Researcher: Which surface does the binder cover? The target is 2-amino-4-hydroxy-6-hydroxymethyldihydropteridine pyrophosphokinase from Bacteroidota, and the binder is an 89-residue helical miniprotein.

Target sequence: MNDLILHIGSNIGDREENLSTCLRLLNIHCGEIINTSGIYATEAWGIKDQPEFLNQAIHLKSYQSPEDILKNIQKIECIIGKEKEFHWGPRRIDIDIIFYGKEIIETDSLVIPHPMMQKRAFVLLPLMDIIPDFIHPLLDVSIRKLTEDCMDSSYAHKIIVDPVI

Starting binder: QRERERLGISEEEYEKARAFVRELYEDYLSEEEIEERFQNLLERRQRVRERAAKLESAEEFFEFMETLSRSAFERIVPSEIFEEVEREQ

Predicted structure:
């Protein structure tokens, strides 16, 4: 059984519902969710009419291979939806594999750890909620250190899922 | 060895890939490690390009690209190739 670390994001449709549905489908098709981060909004810079991305990190325990995980997350992305007019168009949900235990995997179809995670505050901040002391298997530093080093000036803030009425 | 010439890519593509890999890892990896990862990236890009060239349509190309993880896609397929295939639709 392996530690699977995912990032999920949504900026189209009912974004909170997309994340919630994604969690349910991940728990059915990929593994047992053992922890989730808070939800972090990345503000759409200079675009008032665009909704922010909502971002979340998820820790699962799974018996599946990295390749089977990839197939299943792609199915989940299709179930929740994507724009039909473009094969590479916007999706209602994006699911990225960040870590698969301590493995370093670089095949034609799959790169783990995610090669750009250390440059993305919207990935690192949710990870700080769940695995701050985990040592990146390639870069050999903690998530906390990567977060301290990150020069991504993009605005990101944690949101309250159940706002007071 | 001129790996650029062996792989048949433009000087611009070669230097963009080098800068990309260096920016990702320069704070954490040695120069030798960075060069190794850069060469691996170039070879993966070439293999993906060769597989894509065997496809008979833009639809087959996009179906193939949808089998890649987002992290693999962002590292392997230059945006210019993606745009060119889309235009031919």
């Amino acid at each position: 059984m392996n530690d699977l670390i995912l990032h999920i994001g949504s900026n189209i449709g009912d974004r909170e519902e997309n994340l919630s549905t994604c969690l349910r489908l991940l728990n059915i098709h990929c593994g047992e969710i053992i922890n989730t981060s808070g939800i972090y909004a990345t503000e759409a810079w200079g675009i008032k009419d665009q909704p922010e991305f909502l971002n979340q990190a998820i820790h699962l325990k799974s018996y599946q291979s990295p390749e089977d995980i990839l197939k299943n997350i792609q199915k989940i992305e299709c179930i929740i939806g994507k724009e039909k007019e473009f094969h590479w168009g916007p999706r209602r949900i994006d699911i990225d594999i960040i870590f698969y235990g301590k493995e370093i995997i670089e095949t034609d179809s799959l790169v783990i750890p995610h090669p750009m995670m250390q440059k993305r505050a919207f990935v690192l901040l949710p990870l700080m909620d769940i695995i701050p002391d985990f040592i990146h298997p390639l870069l050999d530093v903690s998530i906390r250190k990567l977060t301290e080093d990150c020069m991504d000036s993009s605005y990101a803030h944690k949101i309250i899922v159940d706002p007071v009425i | 060895q001129r790996e650029r010439e062996r792989l048949g890519i433009s000087e611009e593509e070669y230097e963009k890939a080098r800068a990309f890999v260096r920016e990702l890892y320069e704070d954490y990896l040695s120069e030798e490690e960075i060069e190794e990862r850069f060469q691996n990236l170039l070879e993966r890009r070439q293999r993906v390009r060769e597989r894509a060239a065997k496809l008979e349509s833009a639809e087959e190309f996009f179906e193939f690209m949808e089998t890649l993880s987002r992290s693999a896609f962002e590292r392997i397929v230059p945006s210019e190739i993606f745009e060119e295939v889309e235009r031919e639709q």

Modeller: It covers a hydrophobic patch around target L138 and L139, a stretch from E106 to R120, an acidic cluster of E77, D94 and D96, and a loop bearing H87 and W88. All structures and outcomes here are computed predictions about the interface, not measurements. Each variant is compared with the parent sequence, the best design so far.

Researcher: In binder helix 4, T67 makes a backbone hydrogen bond with target Q74. What does T67S do?

Modeller: Predicted binding is about the same, so the parent sequence stays. Serine keeps that bond, and threonine's methyl group seems dispensable.

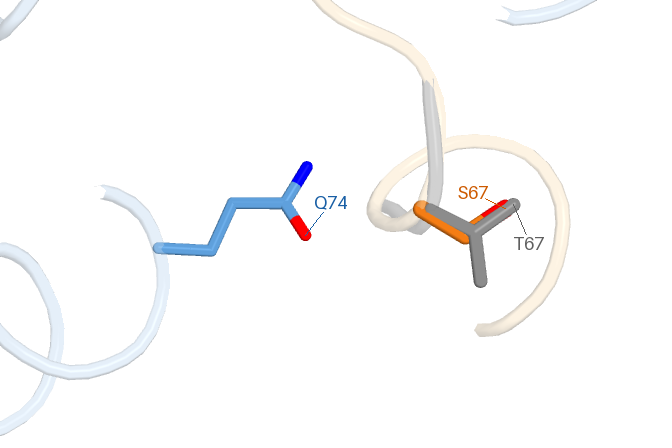
Close-up of T67S near target Q74, with the old side chain gray, the new one orange and target residues blue. Here and below, any dashes link polar atoms that lie close in one sampled model; the text goes by what most predictions agree on, which may be fewer bonds.

Researcher: R37, in helix 3, forms a salt bridge with target E106 and lies against L138. What about R37L?

Modeller: It is predicted to bind worse and is dropped. Leucine finds no steady partner, probably lacking both the reach and the charge that let arginine span an acid and a hydrophobic residue.

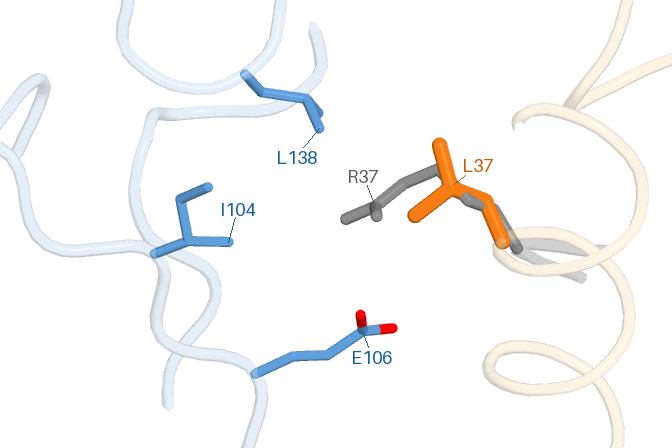
Close-up of R37L with target I104, E106 and L138.

Researcher: And I76Y in helix 5, where isoleucine rests on target D108?

Modeller: The edit is predicted to improve binding and enters the parent sequence. Tyrosine touches target V111 as well as D108, so the longer ring plausibly covers more surface. Binder R44 also moves its salt bridge from target E106 to D108.

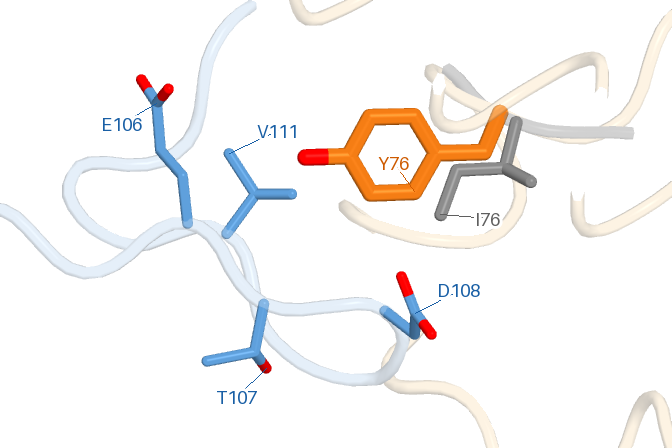
Close-up of I76Y with target E106, T107, D108 and V111.

Researcher: Suppose Y25F accompanies R37F. Y25, in helix 2, sits on target L138 and L139, while R37 engages E106 and L138.

Modeller: The calculation strongly disfavors the pair, and it is discarded. The binder shifts, with F25 on target P115 and L139, and F37 on E106 and V111. Neither touches L138. Losing arginine's salt bridge may matter, as with R37L, but the cost of Y25F is not isolated.

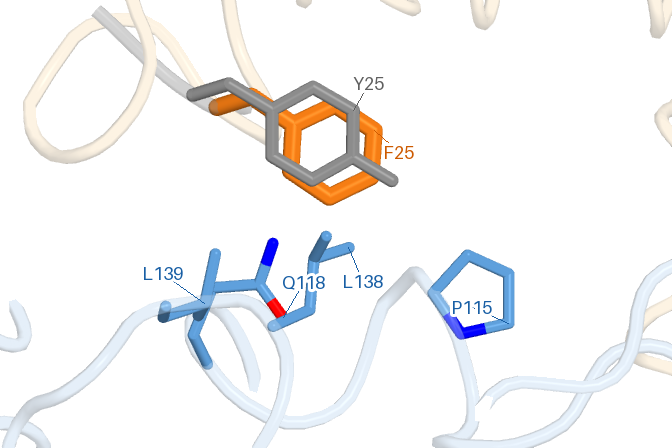
Close-up of Y25F with target P115, Q118, L138 and L139.

Researcher: Binder loop residue Y28 touches target L139, V141 and L146 and hydrogen-bonds to D149. E63, in helix 4, has no steady contact. How does Y28L with E63H fare?

Modeller: This variant is predicted to bind much worse and is set aside. L28 retains only target L139, and H63 just grazes H87. Tyrosine's broad ring and hydroxyl suit a hydrophobic patch edged by an acid, so their loss is a plausible cause, though the edits came together.

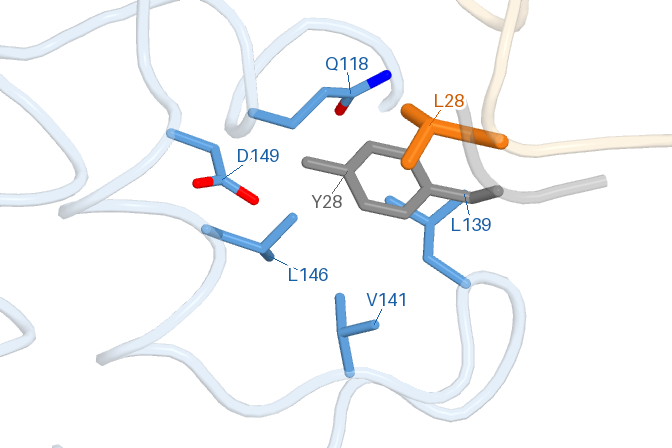
Close-up of Y28L with target Q118, L139, V141, L146 and D149.

Researcher: What happens with F62L, in helix 4, where the ring lies against target H87?

Modeller: The predicted effect is neutral, leaving the parent sequence unchanged. Leucine merely brushes target W88, which suggests the ring's contact adds little.

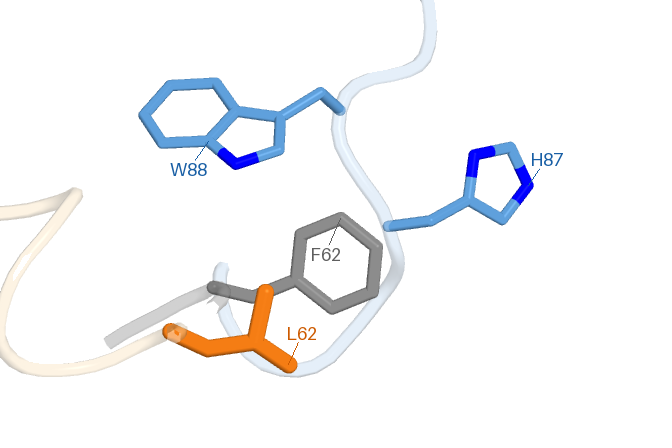
Close-up of F62L with target H87 and W88.

Researcher: Take Y28H with A72M. Y28 spans the hydrophobic patch to target D149, and A72, in helix 5, nestles against S109 and L110.

Modeller: Together they are predicted to impair binding, so neither is kept. H28, like leucine, holds only target L139. M72 touches D108 and S109 but loses L110. Either a shorter reach at 28 or extra bulk at 72 could be responsible.

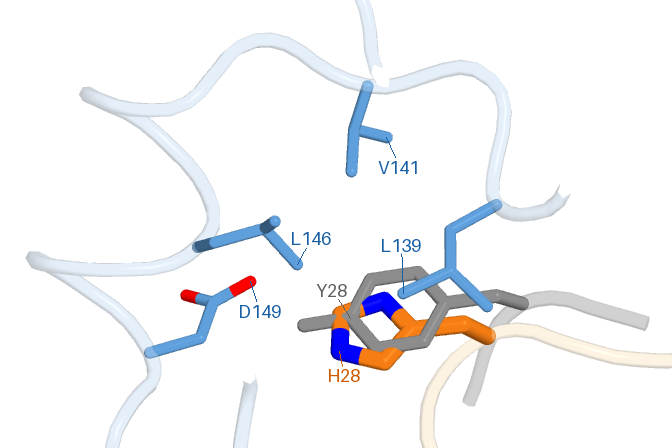
Close-up of Y28H with target L139, V141, L146 and D149.

Researcher: And E23Q with A72G? E23, in helix 2, has a backbone hydrogen bond with target K119, and A72 meets S109 and L110.

Modeller: The predicted effect is negative, and the parent sequence stands. Q23 preserves the bond, while G72 has no steady contact and the binder shifts. Glycine removes a packing methyl group and tends to loosen helices, which may explain it, although E23Q also removes a charge.

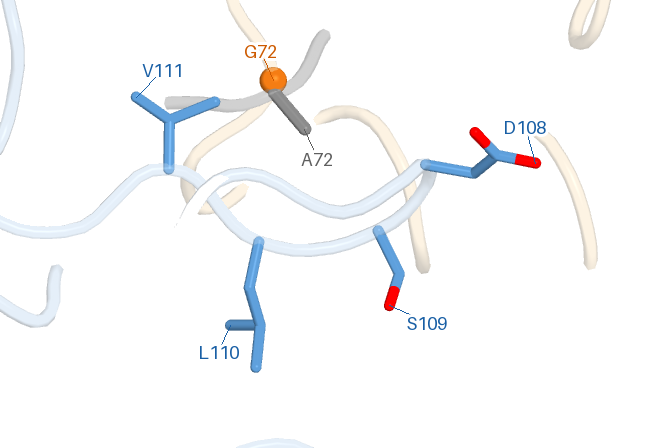
Close-up of A72G with target D108, S109, L110 and V111.

Researcher: S71, in helix 5, hydrogen-bonds to the backbone of target V111 and touches H114 and P115. E86, in helix 6, skims W88. What of S71L plus E86I?

Modeller: They are predicted to destabilize the complex greatly and are dropped. The binder moves, with L71 against target S109, L110 and V111 and making a backbone hydrogen bond with H114. I86 has no steady partner. Leucine cannot replace serine's hydroxyl and may crowd the site, though its share of the loss is uncertain.

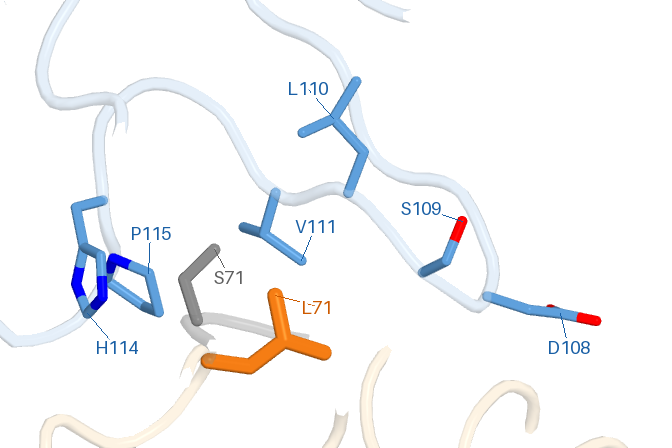
Close-up of S71L with target D108, S109, L110, V111, H114 and P115.

Researcher: F82, in helix 6, leans on target W88. Does F82Y change anything?

Modeller: The calculation shows no clear preference, so phenylalanine stays. Tyrosine makes the same contact, and its hydroxyl apparently adds nothing.

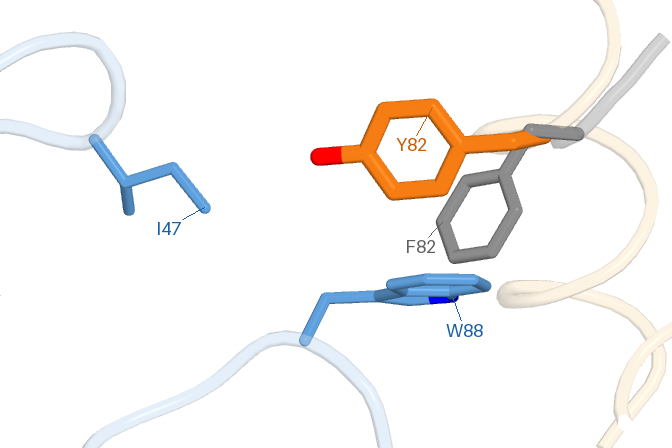
Close-up of F82Y with target I47 and W88.

Researcher: What about T67S with V85Y? T67 now only grazes target L70, Q74 and S109, and V85, in helix 6, lacks a steady contact.

Modeller: This variant is predicted to bind better, and both edits join the parent sequence. S67 remains marginal, while Y85 reaches target W88. Since T67S alone was neutral in the starting design, the new aromatic contact is the likelier source of the gain.

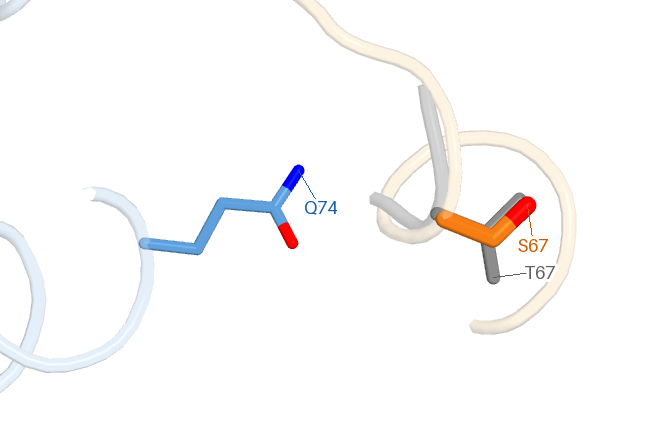
Close-up of T67S with target Q74.

Researcher: R47, in helix 3, pairs with target D108. E66, in helix 4, pairs with target K82, touches H87 and has a backbone hydrogen bond with Q74. How about R47H with E66D?

Modeller: Predicted binding hardly moves, and neither edit is adopted. H47 touches and hydrogen-bonds to target D108. D66 loses K82 but keeps its other contacts and adds a hydrogen bond to H87. The new bonds may offset the lost salt bridges.

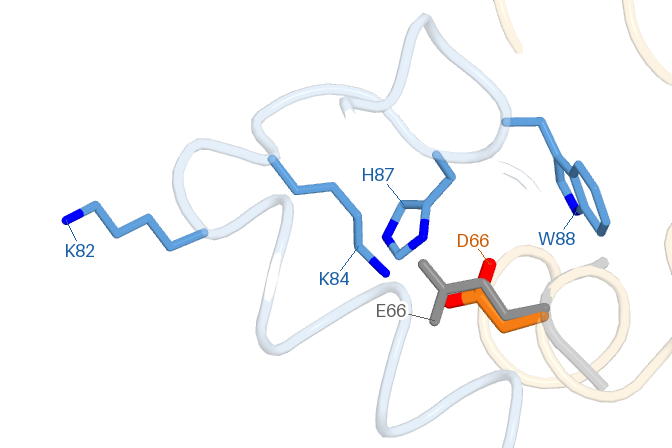
Close-up of E66D with target K82, K84, H87 and W88.

Researcher: Consider F62L with R75Q. F62 currently has no steady contact, and R75, in helix 5, lies across target V111 and P115.

Modeller: The pair is favored by the calculation and becomes part of the parent sequence. L62 has no steady partner either, and Q75 keeps only target P115, so the contacts do not explain the gain. The earlier neutral result for F62L points tentatively to R75Q.

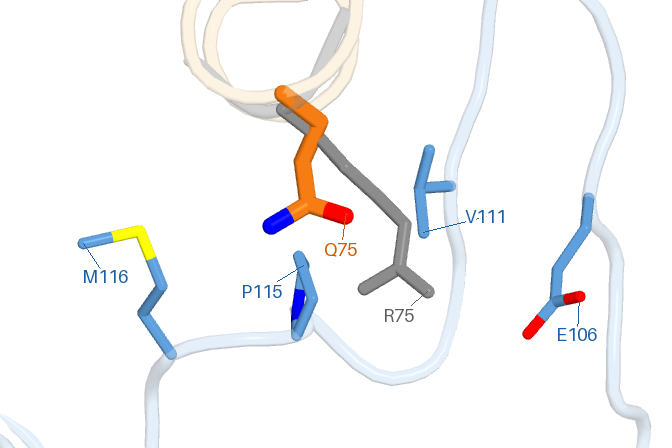
Close-up of R75Q with target E106, V111, P115 and M116.

Researcher: R44, in helix 3, contacts target T107, the E106 backbone and D108, its salt-bridge partner. Binder loop residue S69 touches target L70 and L110 and hydrogen-bonds to the S109 backbone. What do R44E and S69K do?

Modeller: The predicted effect is strongly negative, so both are discarded. E44 keeps some contact but places a negative charge beside target D108. K69 leaves S109 for a salt bridge with E77 and a hydrogen bond to the I95 backbone. Charge repulsion and the loss of serine's anchoring could both contribute.

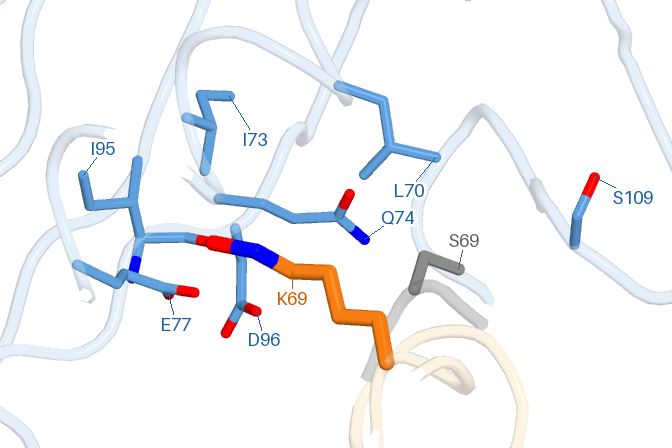
Close-up of S69K with target L70, I73, Q74, E77, I95, D96 and S109.

Researcher: And S67Q with Q75V? S67 brushes target L70, Q74 and S109, while Q75 rests on P115.

Modeller: That combination is predicted to bind worse and is not kept. Both new residues have the same partners as before, so their contacts offer no clear reason. Valine's poor fit in helices is one possibility, but neither edit is isolated.

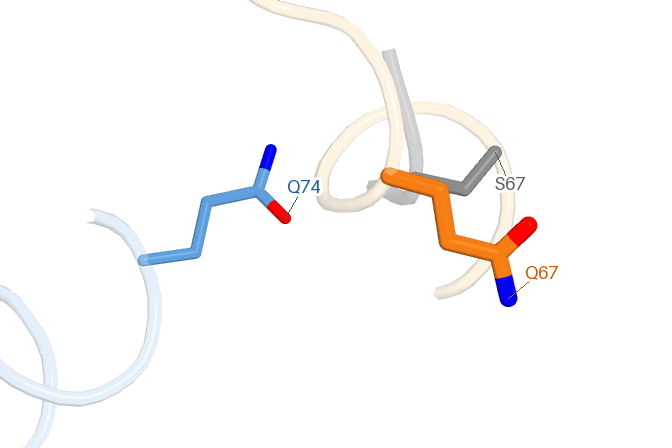
Close-up of S67Q with target Q74.

Researcher: What about S69R alone, replacing the serine that sits against target L70 and L110 and bonds to the S109 backbone?

Modeller: It is predicted to impair binding severely and is dropped. R69 forms salt bridges with target E77 and D94 but presses against the like-charged R91. Its S109 bonds vanish and the binder shifts. As with lysine, reaching the acids apparently cannot repay the loss of a small residue's close fit against the target backbone.

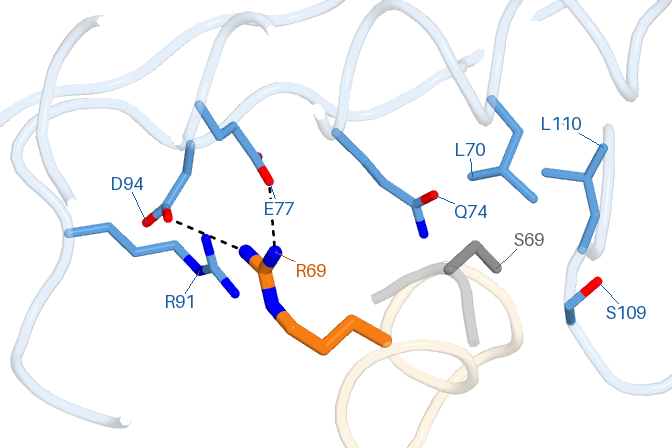
Close-up of S69R with target L70, Q74, E77, R91, D94, S109 and L110.

Researcher: Which design comes out best overall?

Modeller: The one carrying F62L, T67S, R75Q, I76Y and V85Y. It is predicted to bind far better than the start, with a confidently modelled interface.

Final binder: QRERERLGISEEEYEKARAFVRELYEDYLSEEEIEERFQNLLERRQRVRERAAKLESAEEFLEFMESLSRSAFEQYVPSEIFEEYEREQ

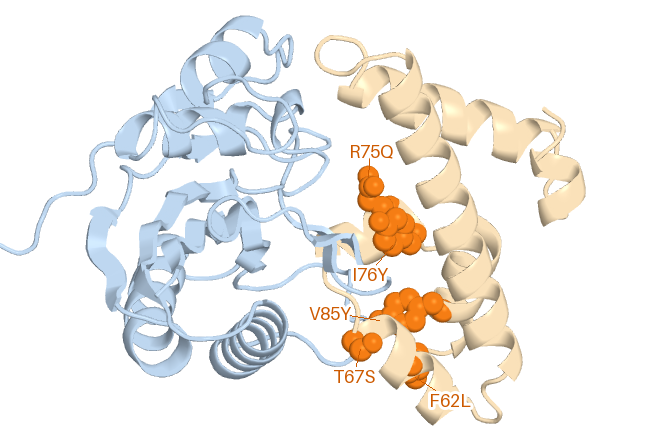
The whole final complex, with the target pale blue, the binder pale orange and side chains that differ from the start shown as orange spheres.

Researcher: So what does this target want from a binder?

Modeller: The predictions favor small residues at the center: serine at binder 69 and, less certainly, serine at 71 and alanine at 72, fitted against target S109 to P115. Binder R70 reaches the acidic cluster, though it was never varied. Arginine is preferred at binder 37, facing target E106, and probably at 44, facing D108.

Around that center, the calculations favor tyrosine at binder 76 against target V111 and, judging from paired edits, at 85 against W88 and at 25 and 28 on the hydrophobic patch. Glutamine appears to suit binder 75, while 62, 67 and 82 tolerate conservative changes. The predictions argue against long basic side chains at 69 and hydrophobic replacements at 37. More tentatively, they discourage an acid at 44, a smaller residue at 28, bulk at 71 or 72, and glycine at 72.